# Exploring a nanobody interface, replacement by replacement

The target is an NFACT RNA-binding domain-containing protein from a viral metagenome.

Target sequence: MTFDYIFIIINIMTNFPTIIIGKNAKDNWRILEEACEDDLWFHVKDESSSYVIIENDYKTAITDEDIEEAAQICKQHSKLRDKKRVHINWLPVKYVKKGKMVGQAIMKKEPNTMRV

Starting nanobody, numbered sequentially along the chain: QVQLQESGGGLVQAGGSLRLSCAASGNTSNIGLMGWYRQAPGKERELVASILDTGYAYYADSVKGRFTISRDNAKNTVYLQMNSLKPEDTAVYYCAASSNGSRITMRGPGDEYDYWGQGTQVTVSS

Backbone model:
């Protein structure tokens, strides 16, 4: 492993993933369409919310802390922002499809769930 | 065009408190993420705390429990309440703001911030 390769690995371990936040129903679909299949998609269970996406560029580790942060941000962008014990669903983008109504999402697998 | 002005720095004895303010002026309508960074002599700039326009905040481990970031969106001002100050907290403190609230890195080294203040010195004597 060359010095340049070791430097690249160290930078990957110290960087933090980018989080994308949808502004509205139309923008939620736009960011879903633009996302890569291994990006992580977050949405409040059974309620309207912004989509939140963690970009998975395979250069930056995605940790449990990153997942919790995205879930908290998702809650903050919902009607449930002031509630305790809000359930957030999350899945790789490849398992999320657009529904019939703008901003509607269909989960093709049982989602991961985090309570925040 | 956003201008950031820090205030509230100074000299304080260890164990004391200071409150920093950072007022944003200009075109502030799109500022979603704000933060405080610090740089001690001979060291790299480091994140202290960041806060979204929703009030969700992140703290570096070195300040968690002692410092509190808060934000008044009506005044376009972010605050850093610093309690239980230690000599290790001595640094120039910089306010930062990002014009993009939809694509964020709350815990990053600061590359995502578009605007920076000139800094305010905090000196904690033993």
């Amino acid at each position: 492993m060359t010095f340049d390769y070791i430097f690249i690995i160290i930078n990957i371990m110290t960087n933090f993933p980018t989080i994308i936040i949808g502004k509205n129903a139309k923008d939620n679909w736009r960011i879903l369409e633009e996302a890569c299949e291994d990006d992580l998609w977050f949405h409040v269970k059974d309620e309207s919310s912004s989509y939140v996406i963690i970009e998975n560029d395979y250069k930056t580790a995605i940790t449990d802390e990153d997942i919790e942060e995205a879930a908290q941000i998702c809650k903050q962008h919902s009607k449930l922002r002031d509630k305790k014990r809000v359930h957030i669903n999350w899945l790789p983008v490849k398992y999320v499809k657009k529904g019939k109504m703008v901003g509607q999402a269909i989960m093709k697998k049982e989602p991961n769930t985090m309570r925040v | 065009q956003v201008q950031l002005q820090e205030s509230g720095g100074g000299l304080v004895q260890a164990g004391g408190s200071l409150r920093l303010s950072c007022a944003a002026s200009g075109n502030t309508s799109n500022i979603g993420l704000m933060g405080w960074y610090r740089q001690a002599p001979g060291k790299e700039r480091e994140l202290v705390a960041s806060i979204l326009d929703t009030g969700y905040a992140y703290y570096a481990d070195s300040v968690k429990g002692r410092f509190t970031i808060s934000r008044d969106n009506a005044k376009n001002t972010v605050y850093l309440q610093m309690n239980s100050l230690k000599p290790e907290d001595t640094a120039v403190y910089y306010c930062a703001a990002s014009s993009n609230g939809s694509r964020i890195t709350m815990r990053g080294p600061g590359d995502e911030y578009d605007y920076w203040g000139q800094g305010t010195q905090v000196t904690v004597s033993s």

Every structure and binding outcome here is computed, not measured.

## 1. Candidate R107F

Problem: Does R107F, in the nanobody's CDR3, leave predicted binding unchanged?

Solution: No, predicted binding goes up, and this candidate becomes the baseline. Arg107 lies against the target's Phe16 and forms salt bridges with Glu65, Asp66 and Glu69. Phe107 gives these up and rests on the target's Asn15.

The pose also shifts. The nanobody's Leu52 reaches target Phe16 and its Asp53 hydrogen-bonds to target His77, while its Ser102 loses a backbone hydrogen bond to target Ile21. Exposed salt bridges compete with water, so the new fit may be worth more than the charge pairing.

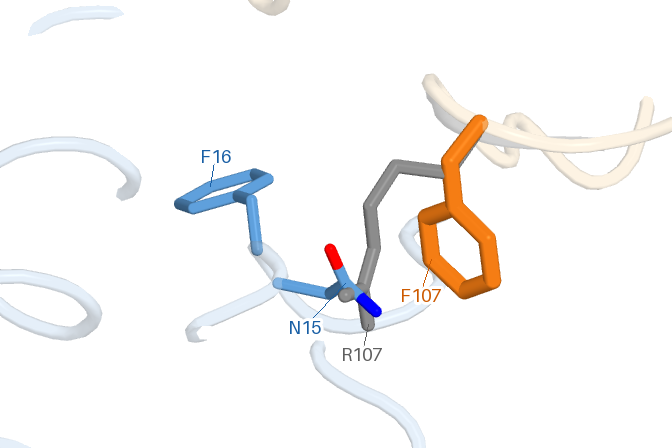
R107F near target Asn15 and Phe16, with the old binder overlaid on the new pose: old side chain gray, new side chain orange, target residues blue. Each close-up shows one of several predicted models, with close polar atoms joined by dashes; the description keeps to bonds found in a majority of the models.

## 2. Candidate N100M, I104V

Problem: Is the variant with N100M and I104V, both in CDR3, predicted to bind worse than the baseline?

Solution: Yes, far worse, and no reliable pose emerges. In the baseline, Asn100 touches the target's Ile21. The nanobody's Ile104 packs against target Ile19 and Ile21 and pairs its backbone with Ile19. Methionine is longer and less polar than asparagine, and valine is a carbon short of isoleucine, but this pair cannot show which change does the damage.

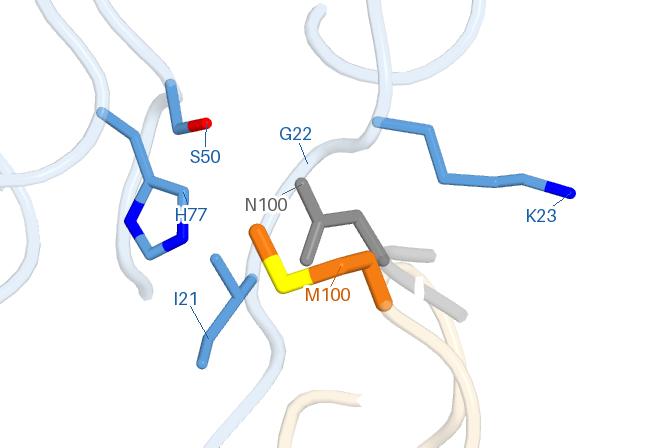
N100M beside target Ile21, Gly22, Lys23, Ser50 and His77.

## 3. Candidate G32V, T54K, Y56N

Problem: With G32V in CDR1 and T54K and Y56N in CDR2, is this the better predicted binder?

Solution: No, it is predicted to be worse, so the baseline stays. Gly32 grazes the target's Ile21, whereas Val32 finds no consistent partner in the shifted pose. Thr54 hydrogen-bonds to target Glu69 and touches Gln72 and Ile73. Lys54 instead lies against Gln76 and His77, close to the target's similarly charged Arg81.

Tyr56 packs against target Phe16 and Glu69, while Asn56 only brushes the helix bearing Glu69. Charge repulsion and looser packing are plausible costs, though no replacement is isolated.

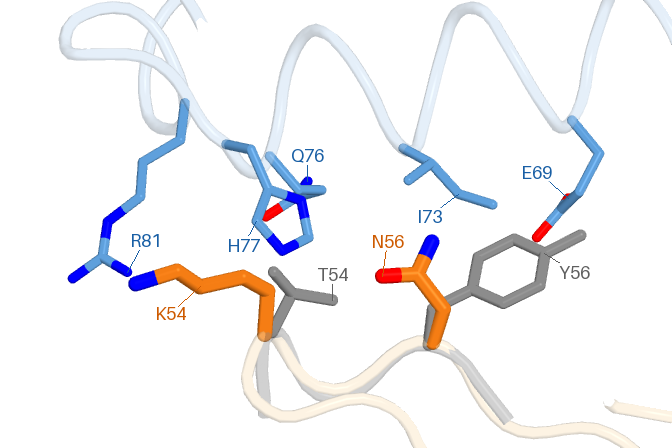
T54K and Y56N near target Glu69, Ile73, Gln76, His77 and Arg81, with the old binder overlaid on the new pose.

## 4. Candidate N100T, S102Y

Problem: Should I expect N100T and S102Y in CDR3 to boost binding?

Solution: No, expect a steep decline, with no dependable placement of the nanobody. In the baseline, Asn100 contacts the target's Ile21, and Ser102 skims its Ile19 and Ile20. A branched threonine or a bulky tyrosine might disturb how CDR3 lies along this strand. Neither is carried forward.

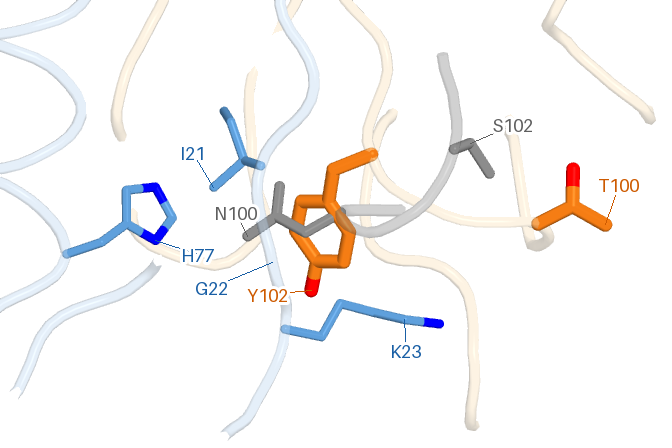
S102Y and N100T with target Ile21, Gly22, Lys23 and His77.

## 5. Candidate Y56W, S102I, I104W

Problem: I'm curious: do Y56W in CDR2 plus S102I and I104W in CDR3 leave the target bound more firmly in the prediction?

Solution: No, much less firmly, and the pose becomes uncertain. All three replacements add bulk: at Tyr56, against target Phe16 and Glu69, and at Ser102 and Ile104, along the target's strand from Ile19 to Ile21. Tryptophan at 104 could crowd the backbone pairing with Ile19, although either companion might also be responsible. The baseline stands.

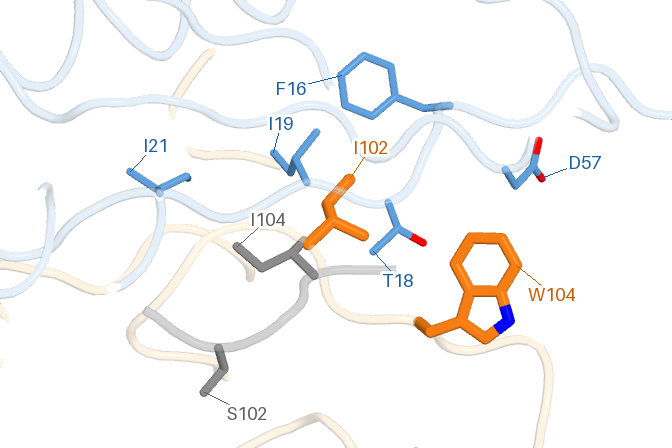
I104W and S102I overlaid on the earlier pose, near target Phe16, Thr18, Ile19, Ile21 and Asp57.

## 6. Candidate I104V

Problem: I'm worried that I104V alone might wreck binding. Should I be?

Solution: Yes, binding is predicted to worsen sharply, leaving no trustworthy pose. Valine keeps the branching and hydrophobicity of Ile104, but has less reach toward the target's Ile19 and Ile21. With the larger tryptophan also in a poor candidate, this suggests a need for a close fit. Ile104 stays, and its replacement would be enough to account for candidate 2.

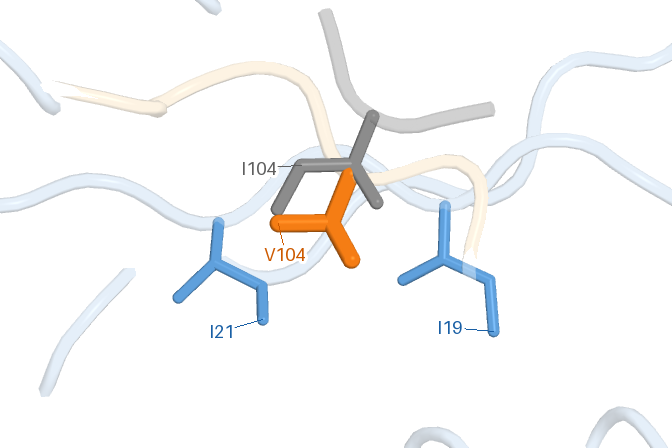
I104V next to target Ile19 and Ile21.

## 7. Candidate N100F

Problem: Does N100F in CDR3 leave modelled binding unchanged?

Solution: No, modelled binding drops a long way, and the baseline is kept. Asn100 touches the target's Ile21, and Phe100 extends this to Lys23 and His77. But the pose moves: the nanobody's Leu52 leaves target Phe16, and its Thr54 loses the hydrogen bond to target Glu69, sliding toward Gln76 and His77. The rigid ring may gain its local contacts at the expense of CDR2's fit.

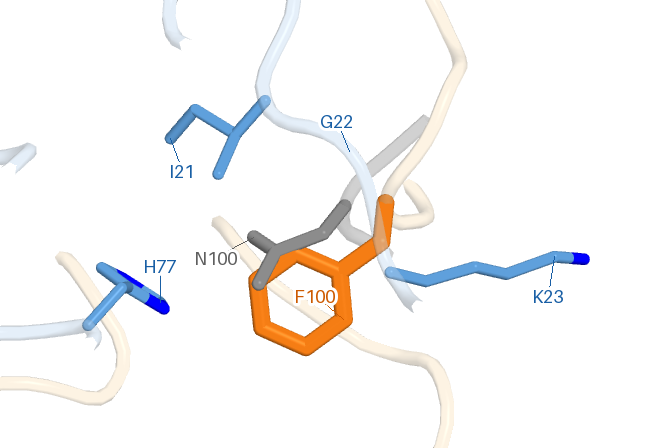
N100F among target Ile21, Gly22, Lys23 and His77.

## 8. Candidate D53H, I104Q

Problem: Is the variant with D53H in CDR2 and I104Q in CDR3 a worse predicted binder than the baseline?

Solution: Yes, much worse, with no convincing pose, so both are dropped. In the baseline, Asp53 hydrogen-bonds to the target's His77. Glutamine at 104 brings a polar amide to a position that packs against target Ile19 and Ile21. Given the sensitivity to valine there, I104Q is the likelier cause, though D53H is not cleared.

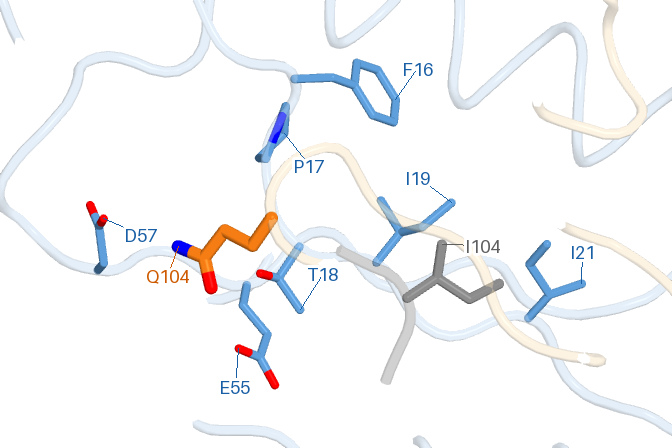
I104Q overlaid on the earlier pose, with target Phe16, Thr18, Ile19 and Ile21 among its neighbors.

## 9. Candidate D53I, Y56S

Problem: Is the variant with D53I and Y56S, both in CDR2, predicted to be the better binder?

Solution: Yes, it is predicted to be better and becomes the baseline, keeping R107F. Ile53 trades aspartate's hydrogen bond to the target's His77 for packing against Gln76 and His77. Where Tyr56 lies against target Phe16 and Glu69, Ser56 touches Met13 and hydrogen-bonds to Glu69.

Next door, the nanobody's Ala57 gains backbone hydrogen bonds with target Asn11 and Met13. A small hydroxyl side chain at 56 may let that loop approach while still engaging Glu69, which asparagine only brushes in candidate 3. The credit belongs to the pair, however.

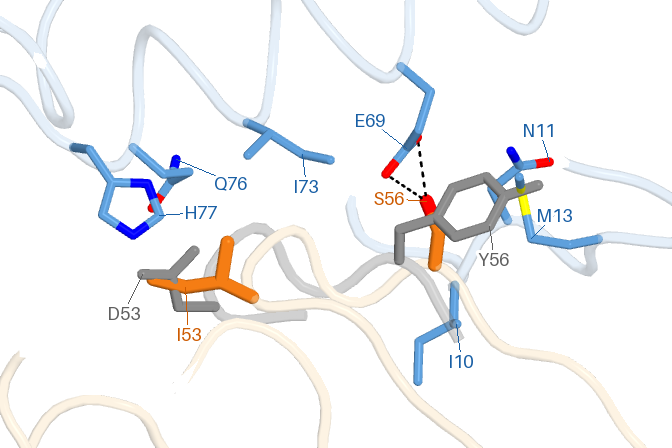
Y56S and D53I with target Asn11, Met13, Glu69, Ile73, Gln76 and His77.

## 10. Candidate Y59F, G101Q

Problem: Should I expect a boost from Y59F in CDR2 together with G101Q in CDR3?

Solution: No, expect a large decline and no settled pose. Tyr59 rests on the target's Ile12, and phenylalanine preserves its ring. Gly101 uses its backbone to hydrogen-bond with the target's Ile21 backbone and with Arg30. Adding a side chain there seems the more disruptive change, but the two are not separated. The baseline holds.

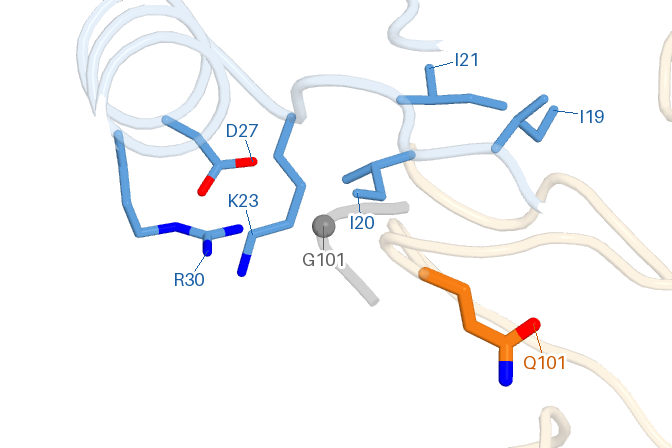
G101Q overlaid on the earlier pose, near target Ile21, Lys23, Asp27 and Arg30.

## 11. Candidate G32L

Problem: I'd appreciate your insight: does G32L in CDR1 give a firmer modelled hold on the target?

Solution: No, the modelled hold is far weaker, and no pose is well supported. Gly32 makes only glancing contact with the target's Ile21, so a hydrophobic side chain could in principle fill a gap. Leucine may be too long or the wrong shape for that space, and it is not kept.

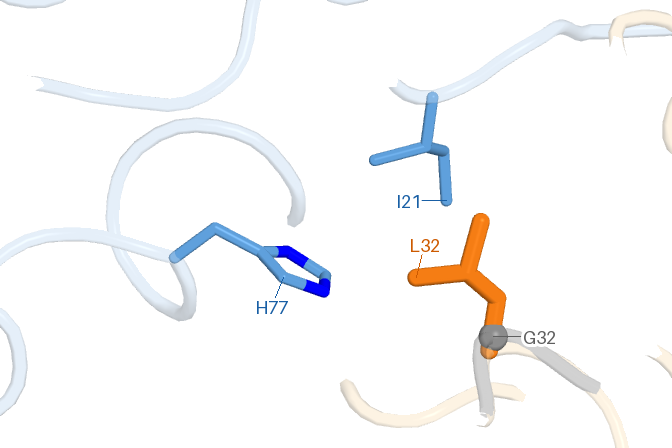
G32L overlaid on the earlier pose, beside target Ile21 and His77.

## 12. Candidate R103N

Problem: Should I worry that R103N in CDR3 might ruin binding?

Solution: Yes, predicted binding falls heavily, and the nanobody has no reliable placement. Arg103 lies across the target's Thr18 and Ile20 and forms a salt bridge with Glu55. Short, neutral asparagine probably loses both the packing and the charge pairing. Unlike the arginine at 107, this one appears to be needed, and it stays.

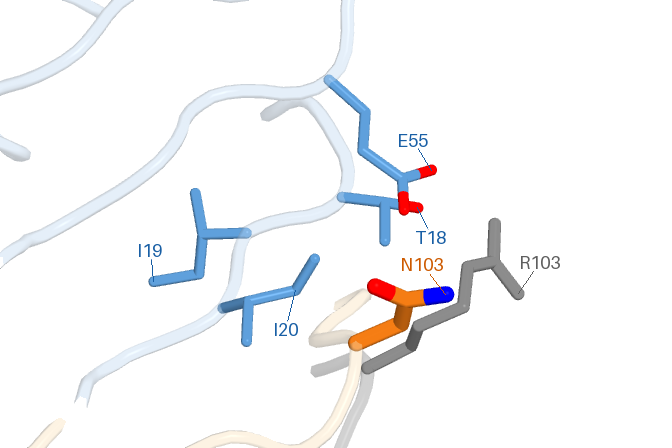
R103N overlaid on the earlier pose, with target Thr18, Ile19, Ile20 and Glu55.

## 13. Candidate G101A, M106H

Problem: Do G101A and M106H in CDR3 leave computed binding unchanged?

Solution: No, computed binding drops steeply, the pose is unresolved, and neither is kept. Alanine adds a methyl where Gly101 hydrogen-bonds to target Ile21 and Arg30. Histidine puts a polar ring where Met106 nestles against target Met13 and Phe16. Both candidates that replace Gly101 fare badly, hinting that there is little room there, but each carries a second replacement.

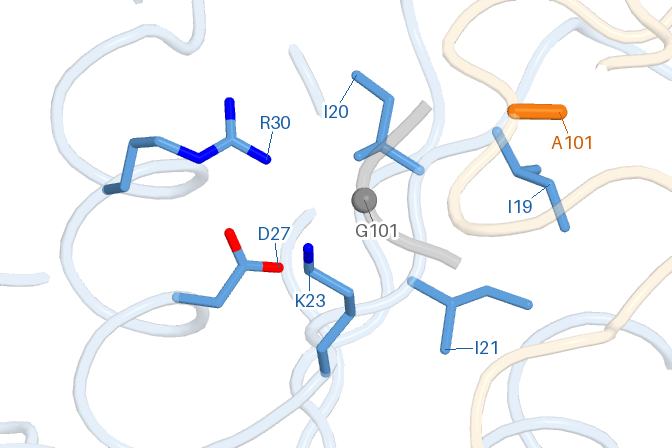
G101A overlaid on the earlier pose, near target Ile21, Lys23, Asp27 and Arg30.

## 14. Candidate G32V, N100M, T105N

Problem: Is the variant with G32V in CDR1 plus N100M and T105N in CDR3 predicted to bind worse than the baseline?

Solution: No, it is predicted to bind better, and all three join the baseline. Val32 packs against the target's Ile21, which glycine only grazes. Met100 gives up asparagine's hydrogen bond to target His77 and lies against Ile21, Lys23 and His77. Asn105 loses threonine's hydrogen bond to target Thr18, keeping only light contact. The nanobody's Asn30 and Ile104 also lose their contacts with target Lys23 and Ile21, respectively.

Compact valine may fit where leucine does not, and flexible methionine may adapt where phenylalanine cannot. Both appear in earlier, poorer candidates with different companions, so context matters, and no single replacement earns the credit.

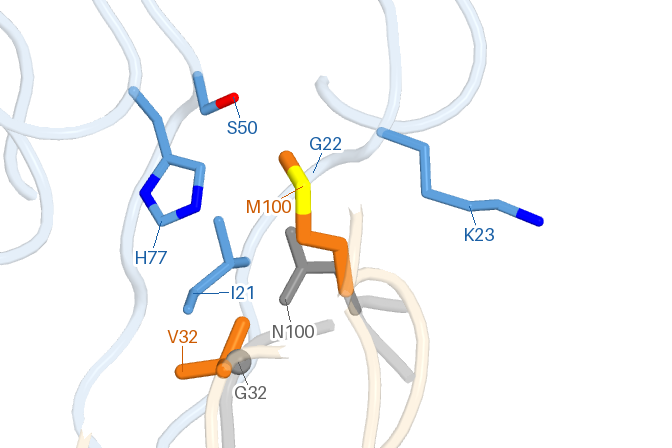
N100M and G32V around target Ile21, Gly22, Lys23, Ser50 and His77.

## 15. Candidate Y59W

Problem: Is the variant with Y59W in CDR2 predicted to be the better binder?

Solution: No, it is predicted to be comparable, so Tyr59 remains. Tyrosine and tryptophan both rest on the target's Ile12, and the larger ring finds no additional partner.

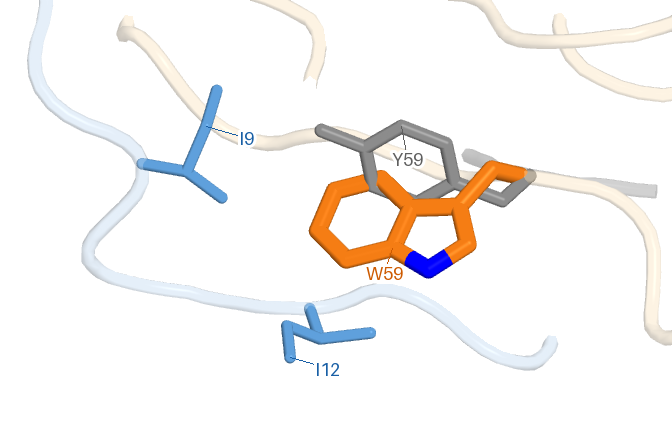
Y59W beside target Ile9 and Ile12.

## What this target wants from a binder

The best design is candidate 14, carrying G32V, D53I, Y56S, N100M, T105N and R107F. It is predicted to bind far better than the starting nanobody, with a confidently modelled interface.

Final sequence: QVQLQESGGGLVQAGGSLRLSCAASGNTSNIVLMGWYRQAPGKERELVASILITGSAYYADSVKGRFTISRDNAKNTVYLQMNSLKPEDTAVYYCAASSMGSRINMFGPGDEYDYWGQGTQVTVSS

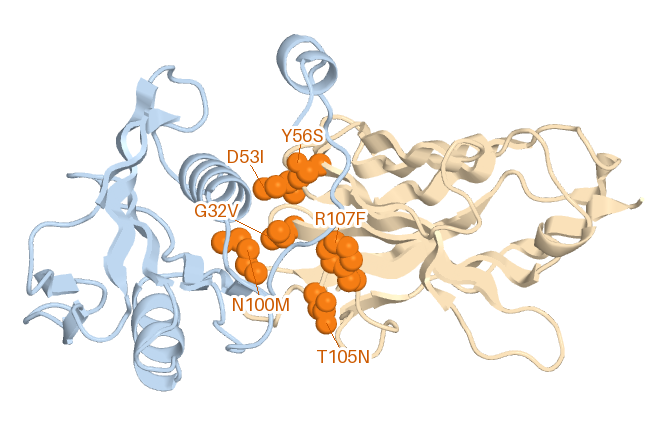
The final complex, with the target pale blue, the binder pale orange and side chains that differ from the start as orange spheres.

The predictions favor a CDR3 that pairs its backbone with the target's Ile19 to Ile21 strand. That means keeping Ile104 for a close hydrophobic fit, Arg103 for its length and its charge toward target Glu55, and probably Gly101. Around target Ile21, they favor compact Val32 and flexible Met100 as part of a combination.

In CDR2, the favored design offers the hydroxyls of Thr54 and Ser56 to target Glu69, hydrophobic Ile53 to Gln76, and the backbone of Ala57 to Asn11 and Met13. The nonpolar side chains of the nanobody's Leu52, Met106 and Phe107 cover the target's loop from Met13 to Phe16, and either tyrosine or tryptophan at 59 suits target Ile12.

The predictions argue against valine at 104, asparagine at 103, leucine at 32 and phenylalanine at 100. Less certainly, because they appear only in combinations, they also discourage larger side chains at 101 and 102, bulky or polar ones at 104, and a positive charge at 54 near the target's Arg81.